Designing a nanobody against an integron-associated effector binding protein

The target is an integron-associated effector binding protein domain-containing protein from Pasteurellaceae.

Target sequence: MKLYPIITKTFDQTATGEDFQQLWQSVELPENSQCYGVYFNYQDNGNRYEFAIATETPNDNAPIVLDDLTWYEKFSTKVEHLGETWDTICRKGKQGLLRRAFTVDFEQYQPDGRVDVFVSIVAHC

Starting nanobody, numbered sequentially along the chain: QVQLQESGGGLVQAGGSLRLSCAASGSTSIPDFMGWYRQAPGKQREFVAISYGSLRFYAGSVKGRFTISRDNAKNTVYLQMNSLEPEDTAVYYCNVGVGSTSYWGQGTQVTVSA

Structure prediction before any mutation:
Amino acid sequence: MKLYPIITKTFDQTATGEDFQQLWQSVELPENSQCYGVYFNYQDNGNRYEFAIATETPNDNAPIVLDDLTWYEKFSTKVEHLGETWDTICRKGKQGLLRRAFTVDFEQYQPDGRVDVFVSIVAHC
Amino acid sequence: QVQLQESGGGLVQAGGSLRLSCAASGSTSIPDFMGWYRQAPGKQREFVAISYGSLRFYAGSVKGRFTISRDNAKNTVYLQMNSLEPEDTAVYYCNVGVGSTSYWGQGTQVTVSA
């Protein structure tokens, strides 16, 4: 699966919800395109990363390539609960209850406001 | 603390249109989402439409008839309701999220007569 960024921004542990909302407000998305929020190029033990607003529609930007989703955990939520879902993911990661790999994590948005959050996990076996 | 002021409800004939407004005040933060739910008598509150950044989402029952829009300069969300049907009769509630907290308006009555 190839995800083509429309805009990409680097965030660190000082980033706020306002910083993310400002980025979302700044883009105009293609109609009928599947929308993704993509977290990648993690650094500093996951505290620094790039975030892209992306679609499956090809453009001139280099794609983020997701070849294998075997080692992912899926969290299904709604857009109005997305922040709470990420709080849960981050808490579980810090507690060792979720073995996050910090490769590429992403949000897949549905037309009716459902959101699937895919979190990369450490392969085992 | 966020305060919500809803307006624009009322009585309209079937096939008519209404525009709901909800202004959020009391916060300097841009809301994460702004949206609309509705509740008819004796029914559970149901999702209508929500704006998350530049993304807009709709319940299947209103898609194509209702349009959500947002004015960030005024922290105001709008719901343009076209081709109204008697089944759209309900109290419409504004719902706004800021950080980890969500806020609900007091509701505005929309009545669609046959």
């Amino acid at each position: 699966m190839k995800l083509y960024p429309i805009i990409t921004k680097t965030f660190d542990q000082t980033a706020t919800g306002e910083d993310f909302q400002q980025l979302w407000q700044s883009v105009e998305l293609p109609e009928n395109s599947q929308c993704y929020g993509v977290y990648f190029n993690y650094q500093d033990n996951g505290n620094r990363y790039e975030f892209a607003i992306a679609t499956e529609t090809p453009n001139d930007n280099a794609p983020i390539v997701l070849d294998d989703l075997t080692w992912y955990e899926k969290f299904s939520t709604k857009v109005e609960h997305l922040g709470e879902t990420w709080d849960t993911i981050c808490r579980k990661g810090k507690q060792g209850l979720l073995r996050r790999a910090f490769t590429v994590d992403f949000e897949q948005y549905q037309p009716d406001g459902r959101v699937d959050v895919f979190v990369s996990i450490v392969a085992h076996c | 603390q966020v305060q919500l002021q809803e307006s624009g409800g009322g009585l309209v004939q079937a096939g008519g249109s209404l525009r709901l407004s909800c202004a959020a005040s009391g916060s300097t933060s841009i809301p994460d989402f702004m949206g609309w739910y509705r509740q008819a008598p004796g029914k559970q509150r149901e999702f209508v439409a929500i704006s998350y950044g530049s993304l807009r989402f709709y319940a299947g029952s209103v898609k194509g008839r209702f349009t959500i829009s947002r004015d960030n300069a005024k922290n105001t969300v709008y719901l343009q309701m076209n081709s109204l049907e008697p089944e759209d009769t309900a109290v419409y509630y504004c719902n706004v999220g800021v950080g980890s907290t969500s806020y609900w308006g007091q509701g505005t009555q929309v009545t669609v007569s046959a």

All structures and binding effects here are computed predictions, and none has been measured.

The first trial is F33W, in the binder's CDR1 loop, where Phe33 rests against the target's Glu80. Would you expect it to loosen the binder's hold? No, the predicted hold is about the same. Trp33 also leans on Glu80, so either ring seems to serve. The starting design remains the reference, the best design so far, on which each trial builds.

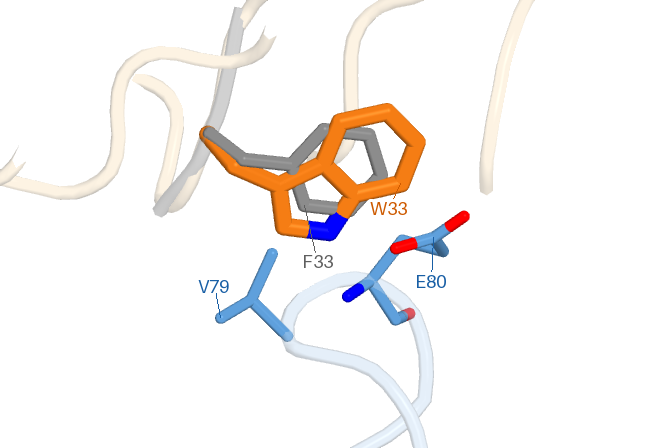
F33W beside the target's Val79 and Glu80, with the old side chain gray, the new one orange and target residues blue. Each close-up shows one of several predicted models, with close polar atoms joined by dashes; some don't hold up in repeat predictions, and the text doesn't count them.

Suppose D32I+S54N were present. The binder's Asp32 only grazes target Gly17 and Gln21, while Ser54, in CDR2, hydrogen-bonds to the backbone of target Trp24 and Val27. Would this be a poorer binder? No, it is predicted to be a better one, and becomes the reference. Ile32 settles against Gly17 and Gln21, and Asn54 bonds to the backbone of Gln25 and Val27. The binder's Tyr58 also gains a backbone hydrogen bond with target Pro111. An uncharged side chain may sit better on the target's helix than aspartate, but the two swaps share the credit.

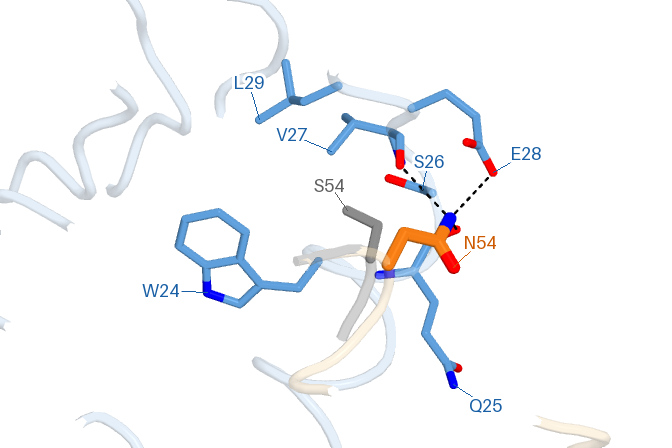
S54N beside target residues Trp24 through Leu29.

What would you expect from F33R+R56I? The binder's Phe33 lies against target Glu80, and Arg56 just brushes target Glu31. Expect much weaker binding, as no reliable binding arrangement emerges, and the reference stays. Arginine looks like a natural partner for glutamate, but Glu80 may be better served by a flat ring along its side. The loss of Arg56 could also contribute.

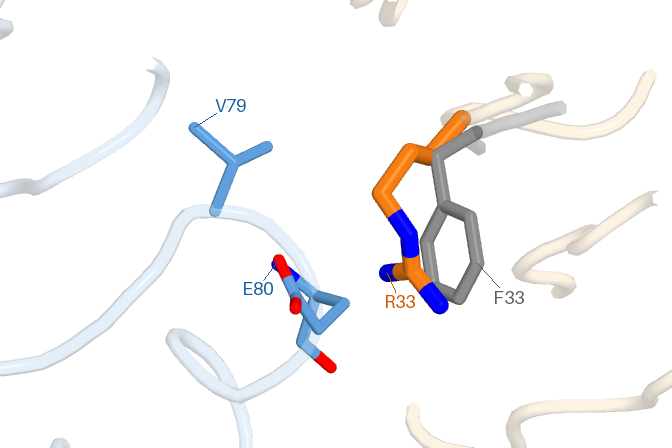
F33R near the target's Val79 and Glu80.

Does S29Y+F33W+G53W weaken the interaction? The binder's Ser29 touches target Glu18, Phe33 meets Glu80, and Gly53 skims Gln21, Trp24 and Gln25. No, the modelled interaction tightens, and all three swaps enter the reference. Tyr29 has no lasting target contact, Trp33 stays on Glu80, and Trp53 presses against Gln21 and Trp24. Meanwhile, the binder's Tyr52 loses target Trp24 and Leu55 loses target Leu29. With contacts both made and broken, no single swap can be credited.

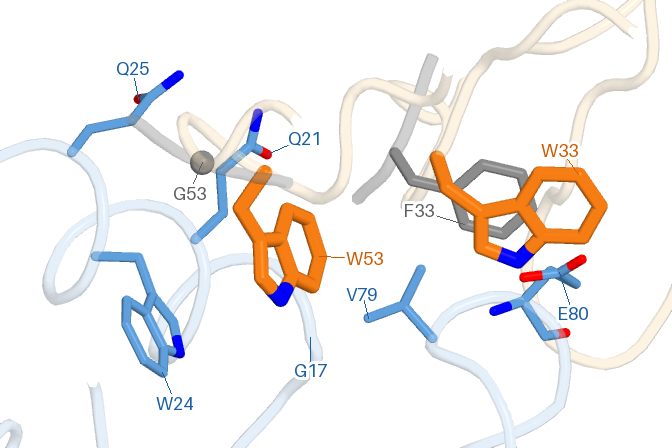
G53W and F33W with the target's Gly17, Gln21, Trp24, Gln25, Val79 and Glu80.

Would you expect F57Y to loosen the hold? The binder's Phe57, in CDR2, covers target Val79 and the stretch from Tyr109 to Gly113. Yes, the predicted hold loosens, so Phe57 stays. Tyr57 reaches target Asn32 and hydrogen-bonds to the backbone of Ser33, but leaves Tyr109 and Gln110. The binder's Phe47 also loses target Asp112, and Tyr58 its bond with Pro111. Accommodating the hydroxyl seems to shift the loop, costing more than the new bond returns.

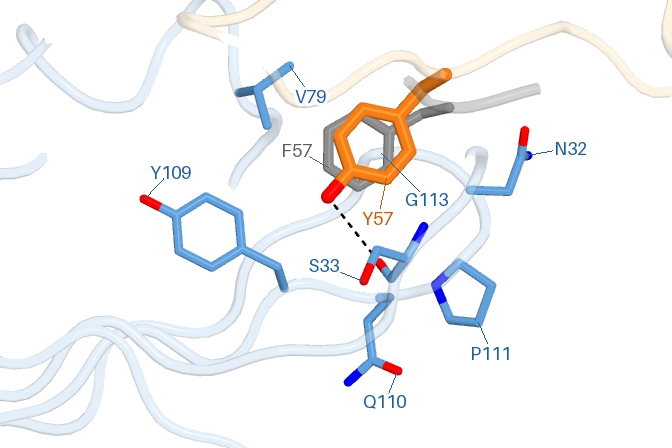
F57Y among target residues including Asn32, Ser33, Val79, Tyr109 and Pro111.

Suppose the binder carried W33Y+Y52V+N54S. Its Trp33 lies on target Glu80, Tyr52 nestles against Val79, Leu82 and Tyr109, and Asn54 bonds to the backbone of Trp24 and Val27. Would it be a poorer binder? Yes, a much poorer one by prediction, with no dependable complex, and the swaps are dropped. Valine is probably too short to fill the ring's place at 52, though the other swaps may add to the damage.

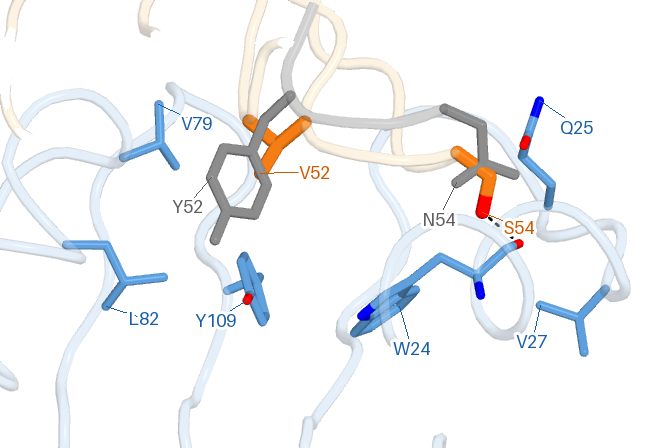
N54S and Y52V with the target's Trp24, Gln25, Val27, Val79, Leu82 and Tyr109.

What should happen with I30Y+W53Q+F57R? The binder's Ile30 touches target Gln21, Trp53 meets Gln21 and Trp24, and Phe57 spans Val79 and Tyr109 to Gly113. Expect far weaker binding, and no change of reference. The model cannot place this variant with confidence. A flexible, charged arginine is a plausible culprit on a patch that took a nonpolar ring, but it is not tested alone.

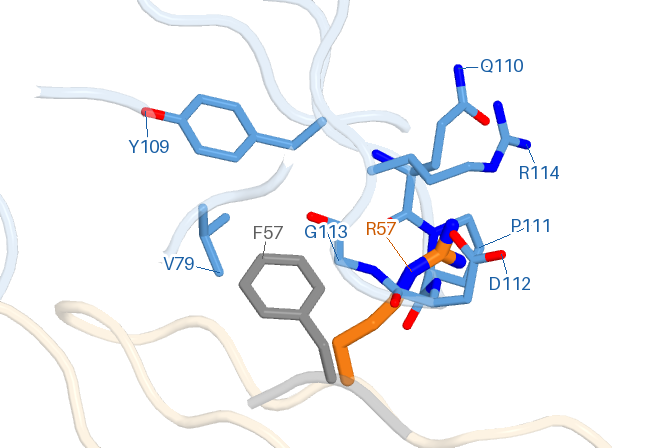
F57R, placed on the reference pose, near the target's Val79 and Tyr109 through Arg114.

Does W33Y+W53G+N54S weaken the interaction? The binder's Trp33 contacts target Glu80, Trp53 contacts Gln21 and Trp24, and Asn54 bonds to the backbone of Trp24 and Val27. Yes, it is predicted to weaken, and the reference holds. Yet Tyr33 still meets Glu80, the Gly53 backbone bonds to Gln21, and Ser54 keeps bonds to Trp24 and Val27. These contacts do not explain the loss or say which swap causes it.

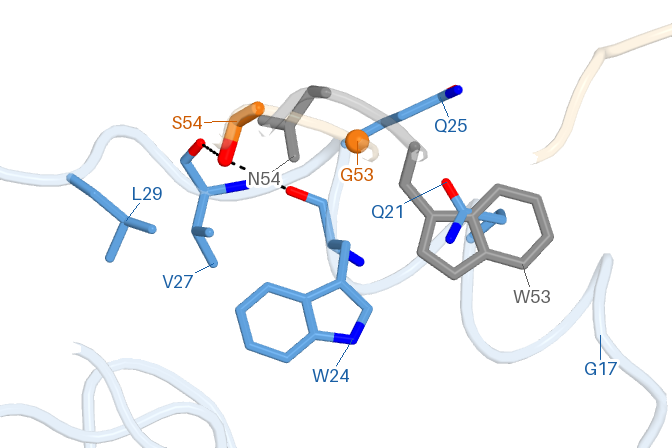
N54S and W53G beside target residues including Gln21, Trp24, Gln25 and Val27.

Would you expect W33L, which replaces the binder's ring on target Glu80, to loosen the hold? Yes, the computed hold loosens sharply, and Trp33 is kept. Leu33 touches both Glu80 and Val79, so reaching more target residues is no guarantee. A broad, flat face probably matters here more than greasiness does.

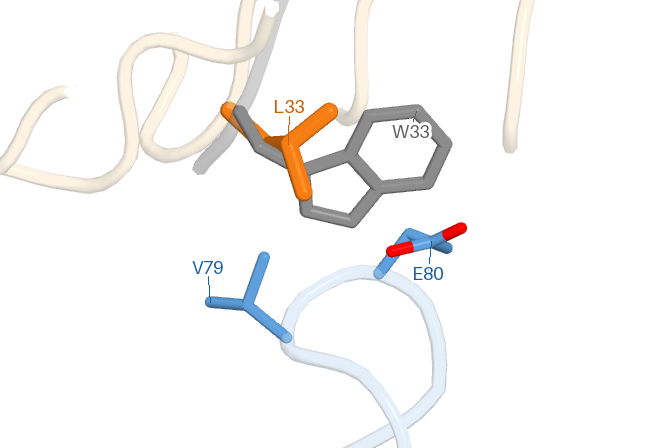
W33L next to the target's Val79 and Glu80.

Suppose I50R+N54T+Y58E were made, all in the binder's CDR2. Ile50 sits against target Val79 and Glu80, Asn54 bonds to the backbone of Trp24 and Val27, and Tyr58 shares a backbone bond with Pro111. Would the binder be poorer? Yes, far poorer in the prediction, which finds no convincing fit, so nothing carries forward. Arg50 may crowd a charge against Val79, and Glu58 may be repelled by target Asp112, but neither idea is tested separately.

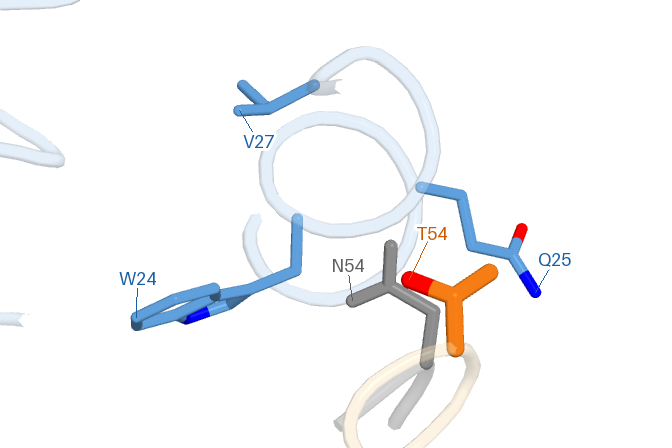
N54T, placed on the reference pose, beside the target's Trp24, Gln25 and Val27.

What would you expect if W33I replaced the binder's tryptophan against target Glu80? Expect much weaker binding, which leaves Trp33 in place. Ile33 still reaches Glu80, but like leucine it has no ring, strengthening the inference that this position needs a flat aromatic surface.

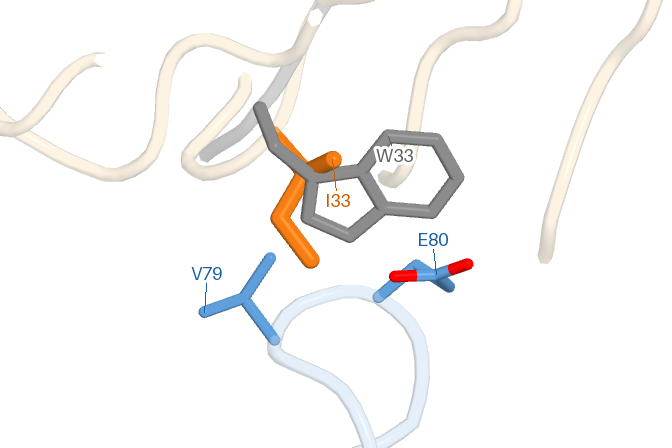
W33I next to the target's Val79 and Glu80.

Does Y52M+N54E weaken the interaction? The binder's Tyr52 fits against target Val79, Leu82 and Tyr109, and Asn54 bonds to the backbone of Trp24 and Val27. Yes, the modelled interaction is far weaker, and both swaps are discarded. Met52 keeps the same neighbors, while Glu54 touches Trp24 and Gln25 without those hydrogen bonds. Charged glutamate cannot donate a bond to a backbone carbonyl as serine and asparagine can, and methionine lacks the ring's rigidity. Either could matter.

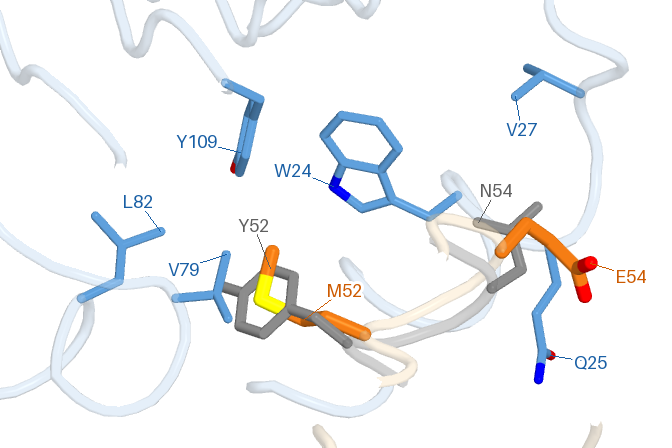
Y52M and N54E with the target's Trp24, Gln25, Val27, Val79, Leu82 and Tyr109.

Would you expect W33V+F57L to loosen the hold? The binder's Trp33 rests on target Glu80, and Phe57 on Val79 and Tyr109 to Gly113. Yes, the predicted hold is much looser, with no trustworthy docking, and the reference stands. Both rings give way to smaller side chains. Since losing the ring at 33 is already costly alone, this says little about leucine at 57.

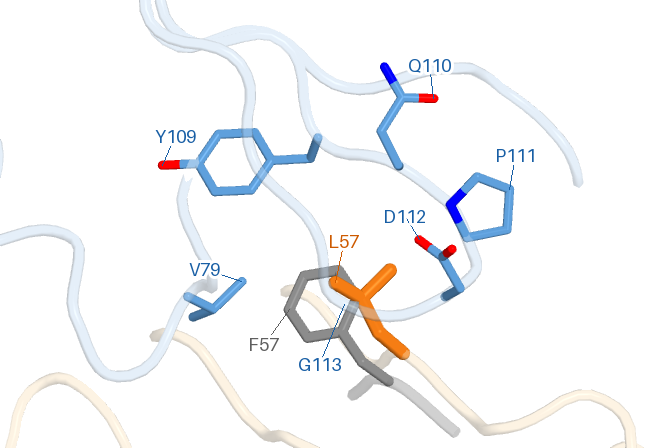
F57L beside the target's Val79 and Tyr109 through Gly113.

Suppose Y52I alone replaced the binder's ring against target Val79, Leu82 and Tyr109. Would it be a poorer binder? Yes, it is predicted to be much poorer, and Tyr52 stays. The variant finds no secure position on the target. Isoleucine is hydrophobic, but its short, branched shape probably cannot span this patch as a ring does.

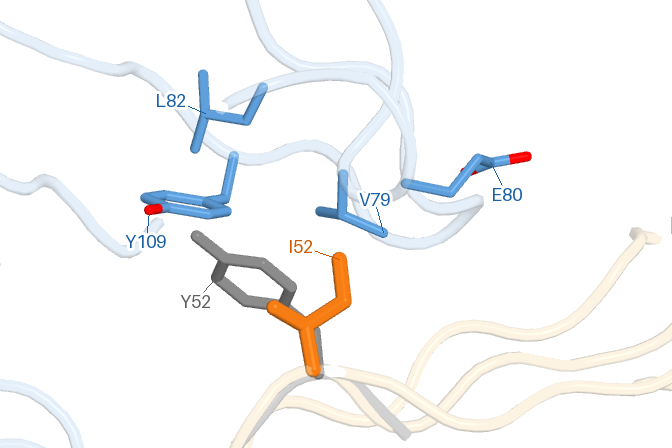
Y52I, placed on the reference pose, near the target's Val79, Glu80, Leu82 and Tyr109.

What would you expect from N54S by itself? The binder's Asn54 bonds to the backbone of target Trp24 and Val27 and leans on Gln25. Expect roughly unchanged binding, so the reference keeps Asn54. Ser54 retains the Trp24 bond and the Gln25 contact, suggesting that either small hydrogen-bond donor will do. It is therefore an unlikely cause of the earlier losses that included it.

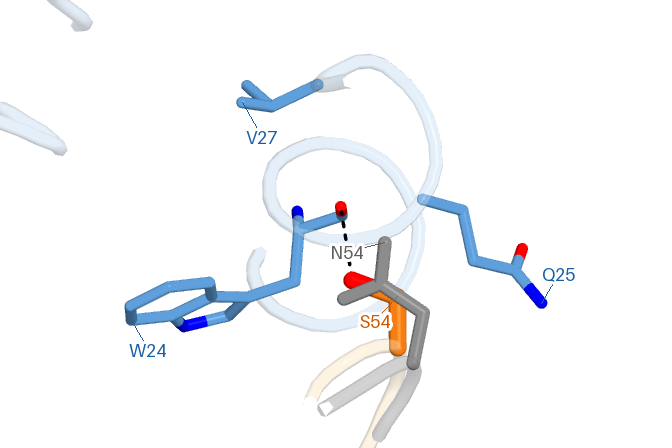
N54S beside the target's Trp24, Gln25 and Val27.

Does Y52F, which removes the hydroxyl from the binder's ring on target Val79, Leu82 and Tyr109, weaken the interaction? No, the computed interaction is essentially unaffected, and the reference retains Tyr52. Phe52 meets the same target residues. Set beside the isoleucine result, this suggests that the ring does the work and the hydroxyl is dispensable.

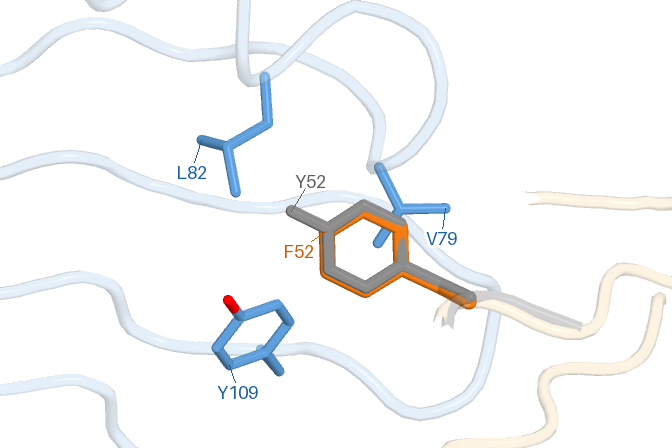
Y52F against the target's Val79, Leu82 and Tyr109.

Would you expect W53G to loosen the hold, given that the binder's Trp53 presses on target Gln21 and Trp24? No, the predicted hold tightens greatly, and this becomes the reference. Gly53 hardly meets the target, but the binder's Ile32 gains target Gly17 and Glu18, and Tyr52 gains Gln21. The tryptophan may have been a wedge keeping its neighbors off the helix. If so, the gain from S29Y+F33W+G53W came despite it, and W33Y is the main suspect in W33Y+W53G+N54S.

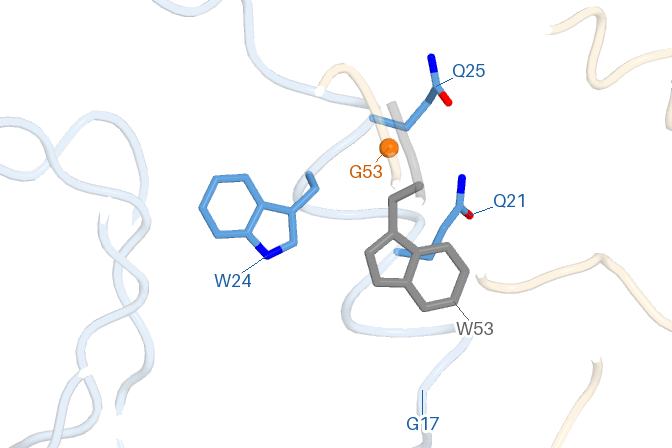
W53G beside the target's Gly17, Gln21, Trp24 and Gln25.

Suppose T101V were present in the binder's CDR3, where Thr101 makes no consistent contact with the target. Would this be a poorer binder? Yes, a far poorer one by prediction, so Thr101 stays. Val101 also stays clear of the target, while the binder's Tyr29 gains target Glu18 and Tyr52 loses target Tyr109. These shifts hardly explain so large a drop, though the threonine hydroxyl might help shape the loop.

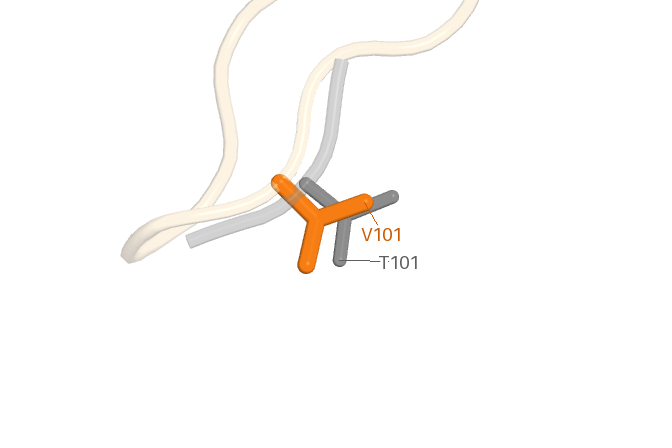
T101V, with no target residue close enough to be drawn.

What would you expect from G53R+F57K+G99Y? The binder's Gly53 skims target Gln21, Trp24 and Gln25, Phe57 covers Val79 and Tyr109 to Gly113, and the backbone of Gly99, in CDR3, bonds to Glu18. Expect much weaker binding, with no credible complex, and the reference is unchanged. Large side chains may crowd both glycine sites, and lysine gives up the ring at 57, but their effects cannot be separated.

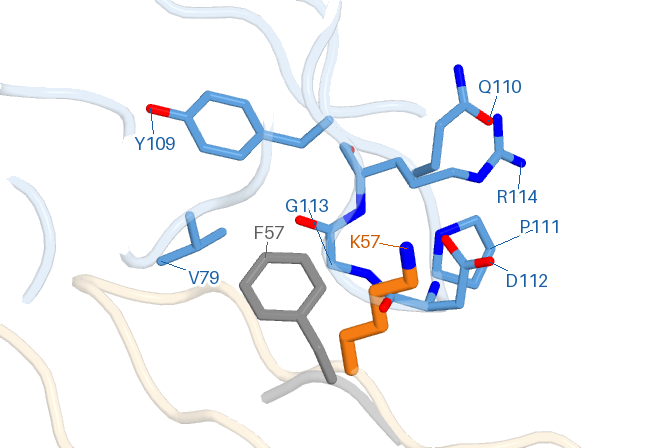
F57K, placed on the reference pose, near the target's Val79 and Tyr109 through Arg114.

The best design overall carries S29Y+D32I+F33W+S54N, with Gly53 restored. It is predicted to bind far better than the start, through a confidently modelled interface.

Final sequence: QVQLQESGGGLVQAGGSLRLSCAASGSTYIPIWMGWYRQAPGKQREFVAISYGNLRFYAGSVKGRFTISRDNAKNTVYLQMNSLEPEDTAVYYCNVGVGSTSYWGQGTQVTVSA

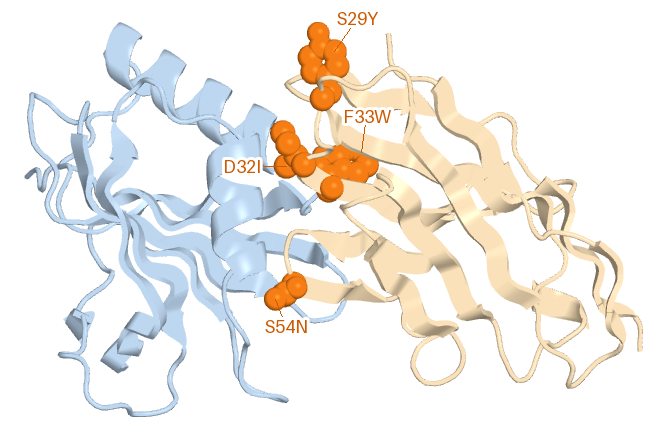
The final complex, with the target pale blue, the binder pale orange and side chains that differ from the start as orange spheres.

For this target, the predictions favor aromatic rings at three binder positions. Position 33 takes tryptophan or phenylalanine against target Glu80, supported by the binder's Ile50 and a hydrogen bond from Tyr37. Position 52 takes tyrosine or phenylalanine against target Val79 and Tyr109. Position 57 does best, among the residues tried, with phenylalanine across target Tyr109 to Gly113, while the binder's Phe47 and Tyr58 hold Asp112 and Pro111.

Along the target's helix from Gly17 to Gln25, they favor a close approach: glycine at binder position 53, and asparagine or serine at 54 to bond with the target's backbone. The binder's Ile32 meets target Gly17 and Glu18, Leu55 lies against Trp24, and Asn72 and Gly99 bond to Gln25 and Glu18. Ile32 and Tyr29 arrive only in groups, so their individual worth is uncertain.

The predictions argue against aliphatic replacements at binder positions 33 and 52, tryptophan at 53, tyrosine at 57 and valine at 101. New charges at the interface also fare badly, though always alongside other swaps.